The target was the Vibrio UPF0231 protein DLR70_12980: MEFEFIKNTLLGEYAVRCNMEHQIVGRWLQEEIGQDLDKLNQVLVLIDKAEQSPAQEFLWTGREISLLVQGDEITVQDNALAYESEHELETDFALYDSESIAACGREDFVALLTQWQSFIQNQGRL

The starting antibody Fv, its heavy chain (HC) and light chain (LC) each numbered sequentially, was: VH: EVQLVQSGAEVKKPGSSVKVSCKASGGTFSSYSISWVRQAPGQGLEWMGVIFPSNDFTNYAQKFQGRVTITADESTSTAYMELSSLRSEDTAVYYCARGDQFLVSPGLDYWGQGTLVTVSS VL: NFMLTQPHSVSESPGKTVTISCTRSSGKKKIKNVQWYQQRPGSAPTTVIYEDSKRPSGVPDRFSGSIDSSSNSASLTISGLKTEDEADYYCQSLDALLFKYVFGGGTKLTVL

Predicted structure:
């Protein structure tokens, strides 16, 4: 997973760009976490709990984008998919685009979050 | 100790709406989800929808989409379920029930006492 | 989008053992994260098994839960049946990606 952090100094806004296969991950980080480091820490704690309890599924709900965490796999999903999948879809993640759903490993996701935290704490200075 | 206390029984006419309240005490309201589950006479449990008060996220069962609205007021630790366009088959006991905000398990661990809604002409 | 199927009723004599099944319907996903609820007449449901096989405090150890992956089903087993066990029993699982709680149809347990 590749990513880039951007500070728009004119608007005072922070943005995240991820590789094509993980576009929703960047959207999630930008829109659901943003500069709220308490929420970011809440997610880090949840990921640690999931590693310690690999048989359990953990769900972090966002306003529009949510995480499903089990063991060392994180699934990032647009909440709108819950409404659109009321018809029985034979769903393979390959049938959805990366703007709606993506999966990544725990280590990559934690690296993203810790680097984002550092970026925000340094006021967008790398 | 966690308690969920629901509003009292109601008698409604077809085509009207009902709004049931569920007041939570004990624990932190923003740390859990509230689901609404109904049970028609002699029938099984039927999930209606869920709210996550910390994020205002809601999701509804397809059967109720468009007729049900679930809301929460964190300042009063109260969830609400409103069902519109009532029909006689909506006669049921309506339960609120608590789930964990993050853990998919342990499911619905505390239940309200139930609210009987009777829809008759 | 999935269903949980339970037998409509089961019965057994006091002191015996009963098993109530809960089978996940169609699709490629396996049953997991199963809860079992007991409901006596006129009362709200209460949890007797959570996380497939765990008992809440106060639930006797004669209640047990299990998963059978080969049949894609869960089971509630009640040994040493007592007349107080006569109730309706519901299994439940959550589809986390769809945010949906799915209940089985319920099983009426009669203790004769």
């Amino acid at each position: 997973m590749e990513f880039e952090f951007i500070k728009n100094t004119l608007l005072g806004e922070y943005a995240v760009r991820c590789n094509m296969e993980h576009q929703i991950v960047g959207r999630w980080l930008q829109e659901e976490i943003g500069q709220d480091l308490d929420k970011l820490n809440q997610v880090l704690v949840l990921i640690d709990k999931a590693e310690q309890s690999p048989a359990q599924e953990f769900l972090w709900t966002g306003r529009e984008i949510s995480l499903l965490v089990q063991g060392d796999e994180i699934t990032v999903q647009d909440n709108a998919l819950a409404y659109e999948s009321e018809h029985e879809l034979e769903t393979d993640f390959a049938l959805y685009d990366s703007e709606s759903i993506a999966a990544c490993g725990r280590e990559d996701f934690v690296a993203l979050l810790t680097q984002w935290q550092s970026f925000i704490q340094n006021q967008g200075r790398l | 100790e966690v308690q969920l206390v629901q509003s009292g029984a109601e008698v409604k006419k077809p085509g009207s709406s009902v709004k049931v309240s569920c007041k939570a005490s004990g624990g932190t309201f923003s740390s859990y989800s509230i689901s609404w589950v109904r049970q028609a006479p002699g029938q099984g449990l039927e999930w209606m929808g869920v709210i996550f008060p910390s994020n205002d996220f809601t999701n509804y069962a397809q059967k109720f989409q468009g007729r049900v609205t679930i809301t929460a007021d964190e300042s009063t630790s109260t969830a609400y379920m409103e069902l519109s366009s009532l029909r006689s088959e909506d006669t049921a006991v309506y339960y609120c029930a608590r789930g964990d905000q993050f853990l998919v398990s342990p499911g619905l661990d505390y239940w309200g006492q139930g609210t009987l809604v009777t829809v008759s002409s | 989008n999935f269903m949980l199927t339970q037998p409509h009723s089961v019965s057994e004599s006091p002191g015996k053992t009963v098993t109530i099944s809960c089978t996940r319907s169609s699709g490629k996903k396996k049953i997991k994260n199963v809860q079992w609820y007991q409901q006596r007449p006129g009362s709200a449901p209460t949890t007797v098994i959570y996380e497939d096989s765990k008992r809440p405090s106060g639930v006797p150890d004669r209640f047990s839960g299990s998963i059978d992956s080969s049949s894609n089903s869960a089971s509630l087993t009640i040994s040493g049946l007592k007349t107080e066990d006569e109730a309706d029993y519901y299994c439940q699982s959550l589809d986390a990606l769809l945010f949906k709680y799915v209940f089985g149809g319920g099983t009426k347990l009669t203790v004769l």

All structures and binding effects described here were computed, not measured.

The first variant, HC F57W in CDR-H2 with HC Q101L in CDR-H3, was predicted to diminish binding. HC Phe57 had rested against target Asn79, while HC Gln101 had grazed target Gln42 and Leu59. No reliable pose emerged to explain the result, and the starting design was kept.

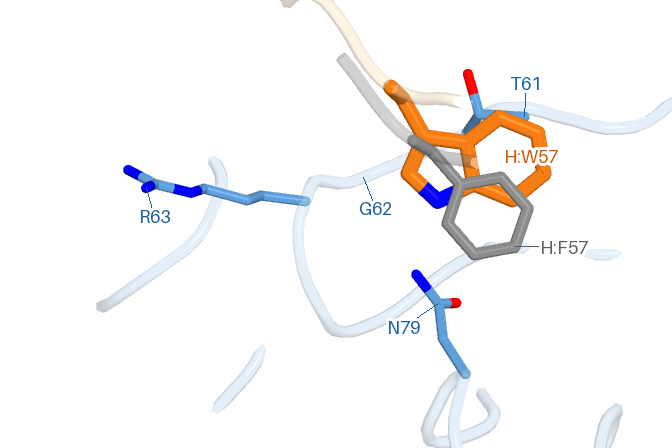
HC F57W is shown with the old side chain gray, the new one orange, and target Thr61, Arg63 and Asn79 blue. Throughout, dashed lines are the polar contacts of just the one model drawn; the text counts only contacts that most of the models share.

Pairing HC F52I in CDR-H2 with LC L97H in CDR-L3 gave a predicted gain. HC Ile52 preserved the packing against target Thr61. LC His97 still met target Leu68 and hydrogen-bonded to target Gln77 through its side chain, where leucine had used its backbone. That polar pairing may have helped, though neither mutation was tested alone. Both were carried forward in the best design so far.

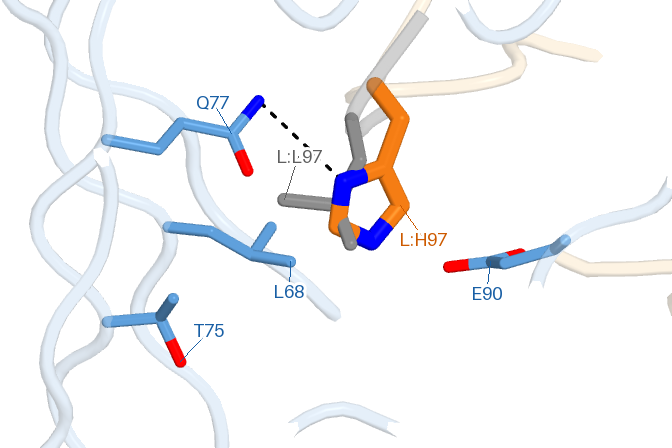
LC L97H is shown with target Leu68, Thr75 and Gln77.

HC V104R with LC H97I was strongly disfavored by the calculation, and no dependable pose was found. In CDR-H3, HC Val104 had lain against target Phe58, where a long, charged arginine may fit poorly. LC Ile97 also lacked a polar side chain to offer target Gln77.

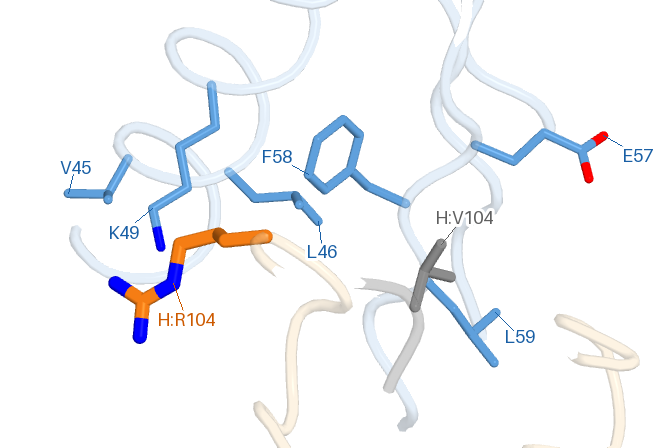
HC V104R is laid onto the earlier design's pose beside target Glu57, Phe58 and Leu59.

Two CDR-L3 mutations, LC A96F and LC F99G, were computed to be unfavorable. LC Phe96 packed against target Leu59 and Leu68, which alanine had only brushed. However, LC Gly99 gave up the ring's contacts with target Leu59, Thr61, Ser66, Asn79 and Ala82, which probably outweighed that addition.

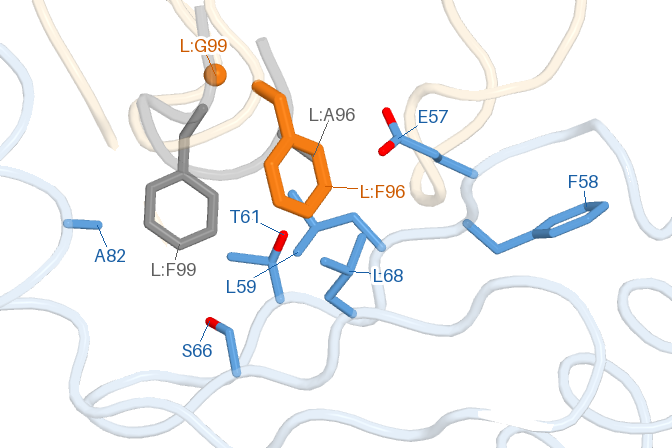
LC A96F and LC F99G appear with target Leu59, Thr61, Ser66 and Leu68.

Combining HC N59Y in CDR-H2 with LC E51T in CDR-L2 left predicted binding about the same. HC Tyr59 packed against target Ala82 and Tyr83, where asparagine had hardly reached, while LC Thr51 lost glutamate's contact with target Gln56. These effects may have cancelled, and neither mutation was kept.

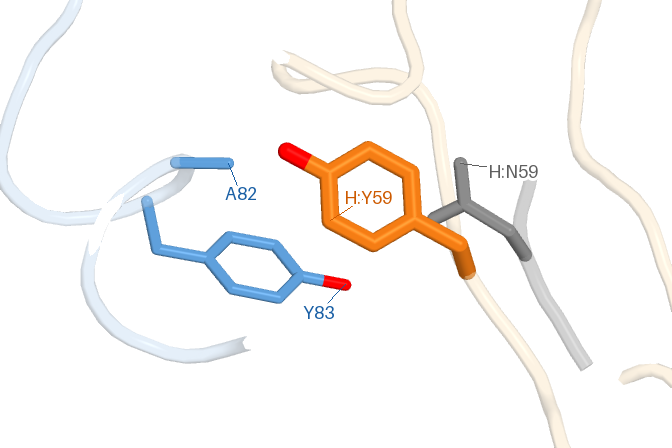
HC N59Y is shown beside target Ala82 and Tyr83.

HC F102M in CDR-H3 with LC N33D in CDR-L1 produced a predicted loss. HC Met102 traded the ring's contact with target Trp60 for one with target Gln42. LC Asn33 had hydrogen-bonded to the backbone of target Glu57, whereas aspartate placed a negative charge near that acidic residue, suggesting repulsion.

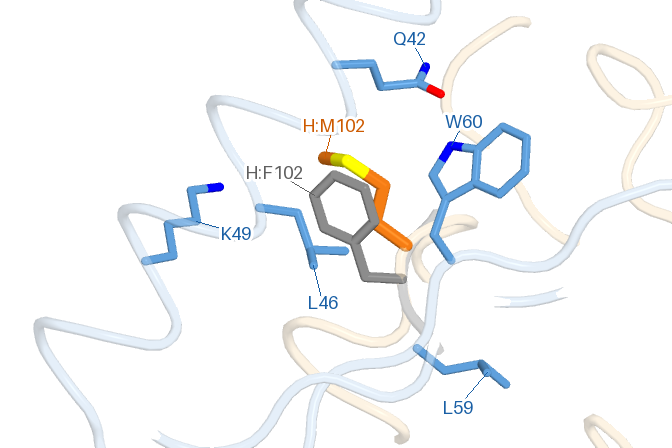
HC F102M appears with target Gln42, Leu46 and Trp60.

The variant carrying HC F102Y and LC H97S was computed to be roughly neutral and was not adopted. HC Tyr102 retained target Trp60, added packing against target Leu46 and hydrogen-bonded to the backbone of target Gln42. This may have offset the smaller LC Ser97 losing histidine's hold on target Leu68 and Gln77.

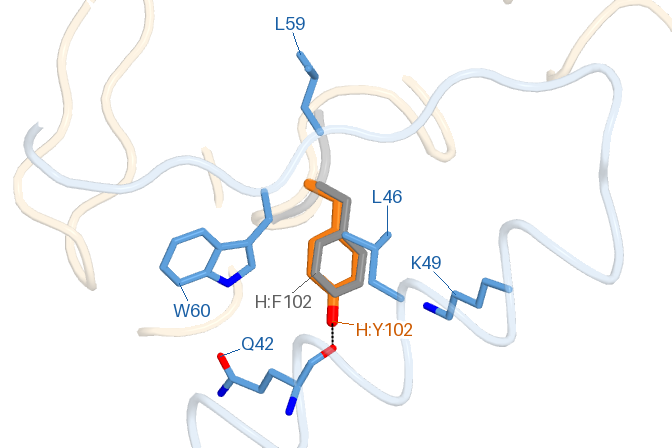
HC F102Y is shown with target Gln42, Leu46 and Trp60.

The calculation disfavored HC D56Y in CDR-H2 together with HC Q101R. Before and after, HC residue 56 only skimmed target Arg63, and HC residue 101 stayed at the fringe of target Gln42 and Leu59. These contacts did not explain the result.

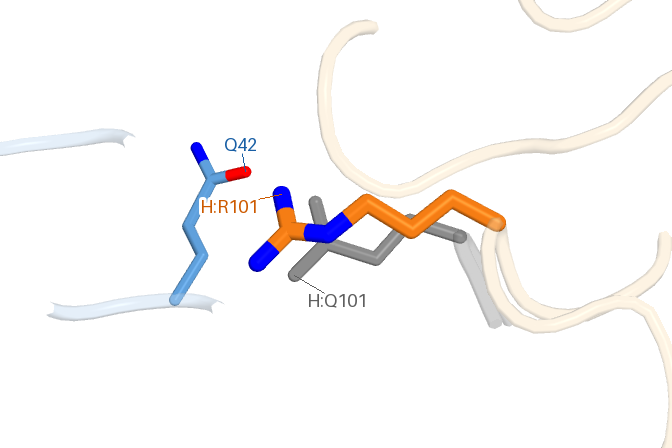
HC Q101R appears beside target Gln42.

HC F57T, joined by LC K29Y in CDR-L1, was predicted to diminish binding. HC Thr57 only grazed target Thr61, where phenylalanine had packed, and LC residue 29 made no lasting contact in either form. The pose shifted and the salt bridge from LC Lys32 to target Glu57 broke, possibly adding to the cost.

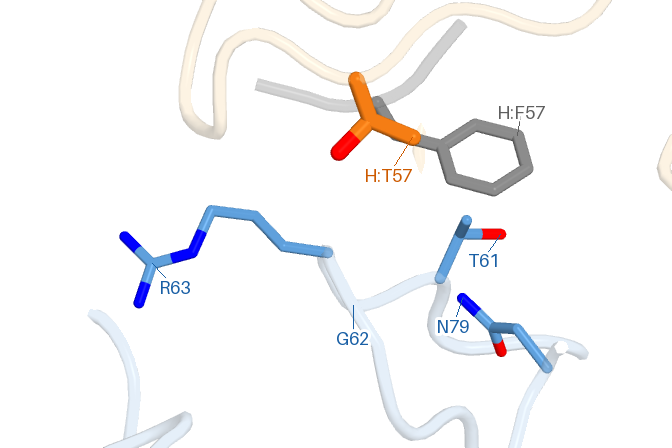
HC F57T is shown with target Thr61, Gly62 and Arg63.

Bringing HC F102Y and LC N33D together was computed to be unfavorable. HC Tyr102 kept the contact with target Trp60, but LC Asp33 lost the hydrogen bond to target Glu57. Because tyrosine had been tolerated in another pairing, aspartate was the likelier cause.

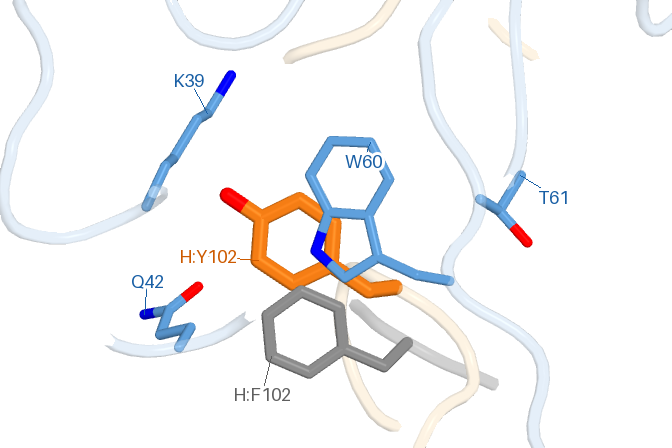
HC F102Y appears with target Gln42, Trp60 and Thr61, with the old binder laid onto the new pose.

For LC K28R in CDR-L1 with LC F99E, the result was a predicted loss. LC residue 28 remained peripheral. LC Glu99 still touched target Leu59 and hydrogen-bonded to target Ser66, but no longer covered target Thr61, Asn79 or Ala82. A charged group seemed a poor replacement for broad aromatic packing.

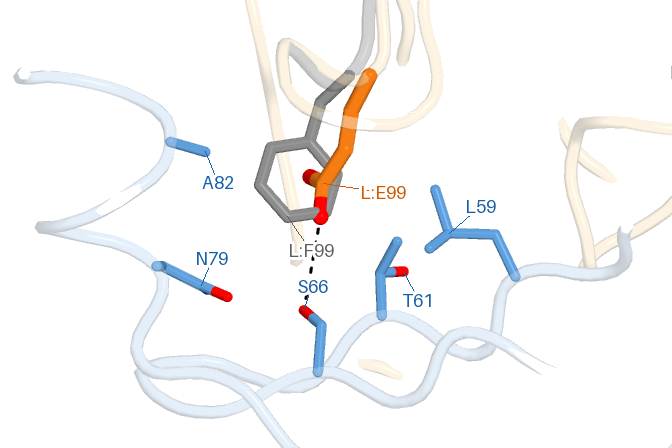
LC F99E is shown with target Leu59, Ser66 and Ala82.

HC N55S in CDR-H2 with LC F99Q was predicted to diminish binding sharply. HC Asn55 had hydrogen-bonded to the backbone of target Thr61, a residue that LC Phe99 also touched. Disturbing both may have undermined that patch, though no trustworthy pose was available to confirm it.

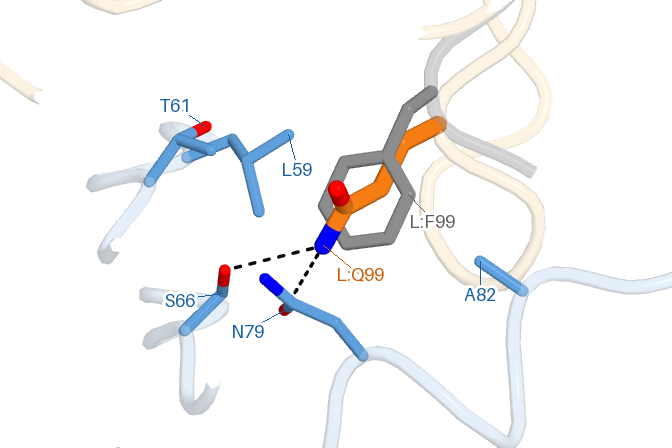
LC F99Q appears with target Leu59, Thr61 and Ser66.

With HC N59I and the CDR-L2 mutation LC D52E, predicted binding was essentially unchanged. In a shifted pose, HC Ile59 turned a marginal contact into packing against target Asn79, Ala82 and Tyr83, while LC Glu52 lost aspartate's hydrogen bond to target Gln56. This apparently even trade was not kept.

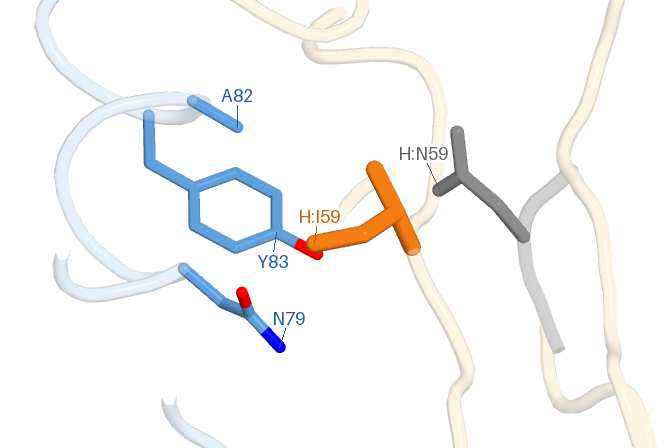
HC N59I is shown beside target Asn79, Ala82 and Tyr83.

HC S105F in CDR-H3 with LC E51W was computed to be highly unfavorable. HC Ser105 had made no steady contact, and LC Glu51 had leaned on target Gln56. Two bulky rings may have crowded the interface, but the variant could not be placed with confidence.

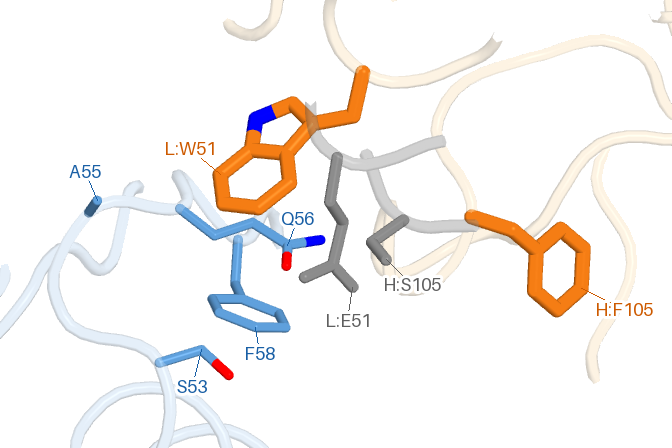
LC E51W and HC S105F appear with target Ala55, Gln56 and Phe58.

Together, HC F57S and HC Q101I were disfavored by the calculation. HC Ser57 kept contact with target Thr61 and hydrogen-bonded to its backbone, and HC Ile101 packed more closely against target Gln42. Yet HC Ile52 lost its contact with target Thr61, hinting that the removed ring had supported neighboring packing.

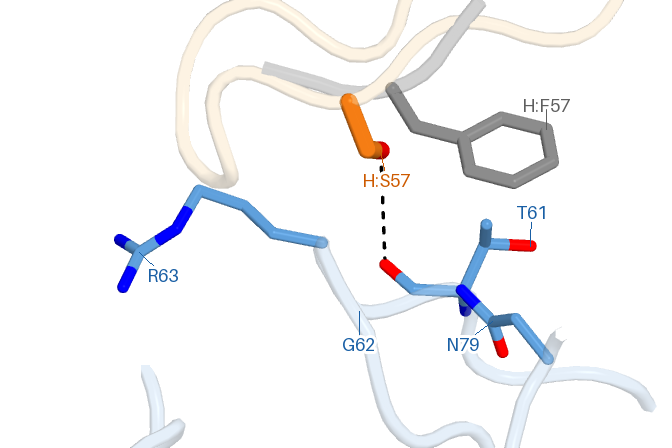
HC F57S is shown with target Thr61, Gly62 and Arg63.

HC P106K in CDR-H3 with LC L94F in CDR-L3 was predicted to boost binding greatly, and both were kept. Neither original residue had steadily touched the target, nor did HC Lys106, but LC Phe94 reached the hydrophobic target Leu59. The pose shifted, bringing HC Leu103 against target Gln56 and Phe58 and adding a hydrogen bond from HC Asn55 to target Thr61. The new ring, a loop relaxed by losing proline, or both could have been responsible.

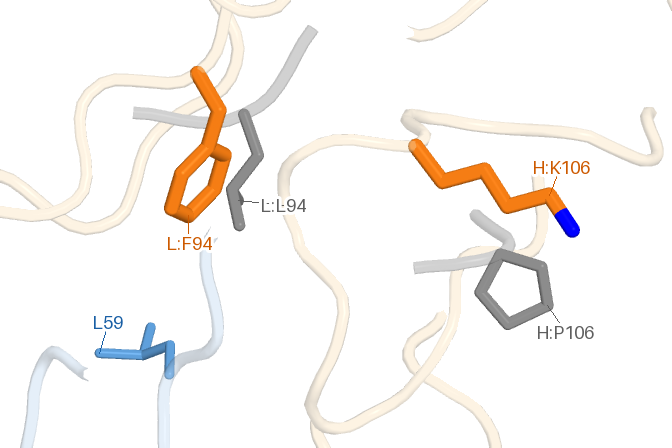
LC L94F and HC P106K appear with target Leu59.

The best design overall, strongly favored over the start by the calculation, carried HC F52I, HC P106K, LC L94F and LC L97H: VH: EVQLVQSGAEVKKPGSSVKVSCKASGGTFSSYSISWVRQAPGQGLEWMGVIIPSNDFTNYAQKFQGRVTITADESTSTAYMELSSLRSEDTAVYYCARGDQFLVSKGLDYWGQGTLVTVSS VL: NFMLTQPHSVSESPGKTVTISCTRSSGKKKIKNVQWYQQRPGSAPTTVIYEDSKRPSGVPDRFSGSIDSSSNSASLTISGLKTEDEADYYCQSFDAHLFKYVFGGGTKLTVL

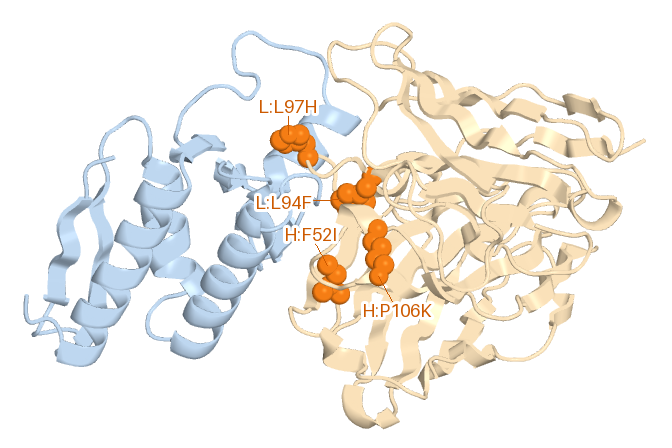
The whole final complex is shown with the target pale blue, the binder pale orange and the side chains that differ from the start as orange spheres.

For this target, the predictions favored backbone hydrogen bonds from CDR-H3 to target Glu57 and Leu59, surrounded by hydrophobic packing. That meant an aromatic ring at HC 102 against target Trp60, nonpolar side chains at HC 103 and 104, and phenylalanines at LC 94 and 99 around target Leu59. HC Ile52 and Phe57 covered target Thr61. The favored polar partners were HC Asn55 for target Thr61, LC Lys32 and Asn33 for target Glu57, and the apparently more replaceable LC His97 for target Gln77.

Because mutations came in pairs, lessons about single positions remained inferences. With that caution, the predictions argued against removing the ring at LC 99, replacing HC Phe57 or Gln101, placing an acid at LC 33 or arginine at HC 104, and introducing large rings at HC 105 and LC 51 together.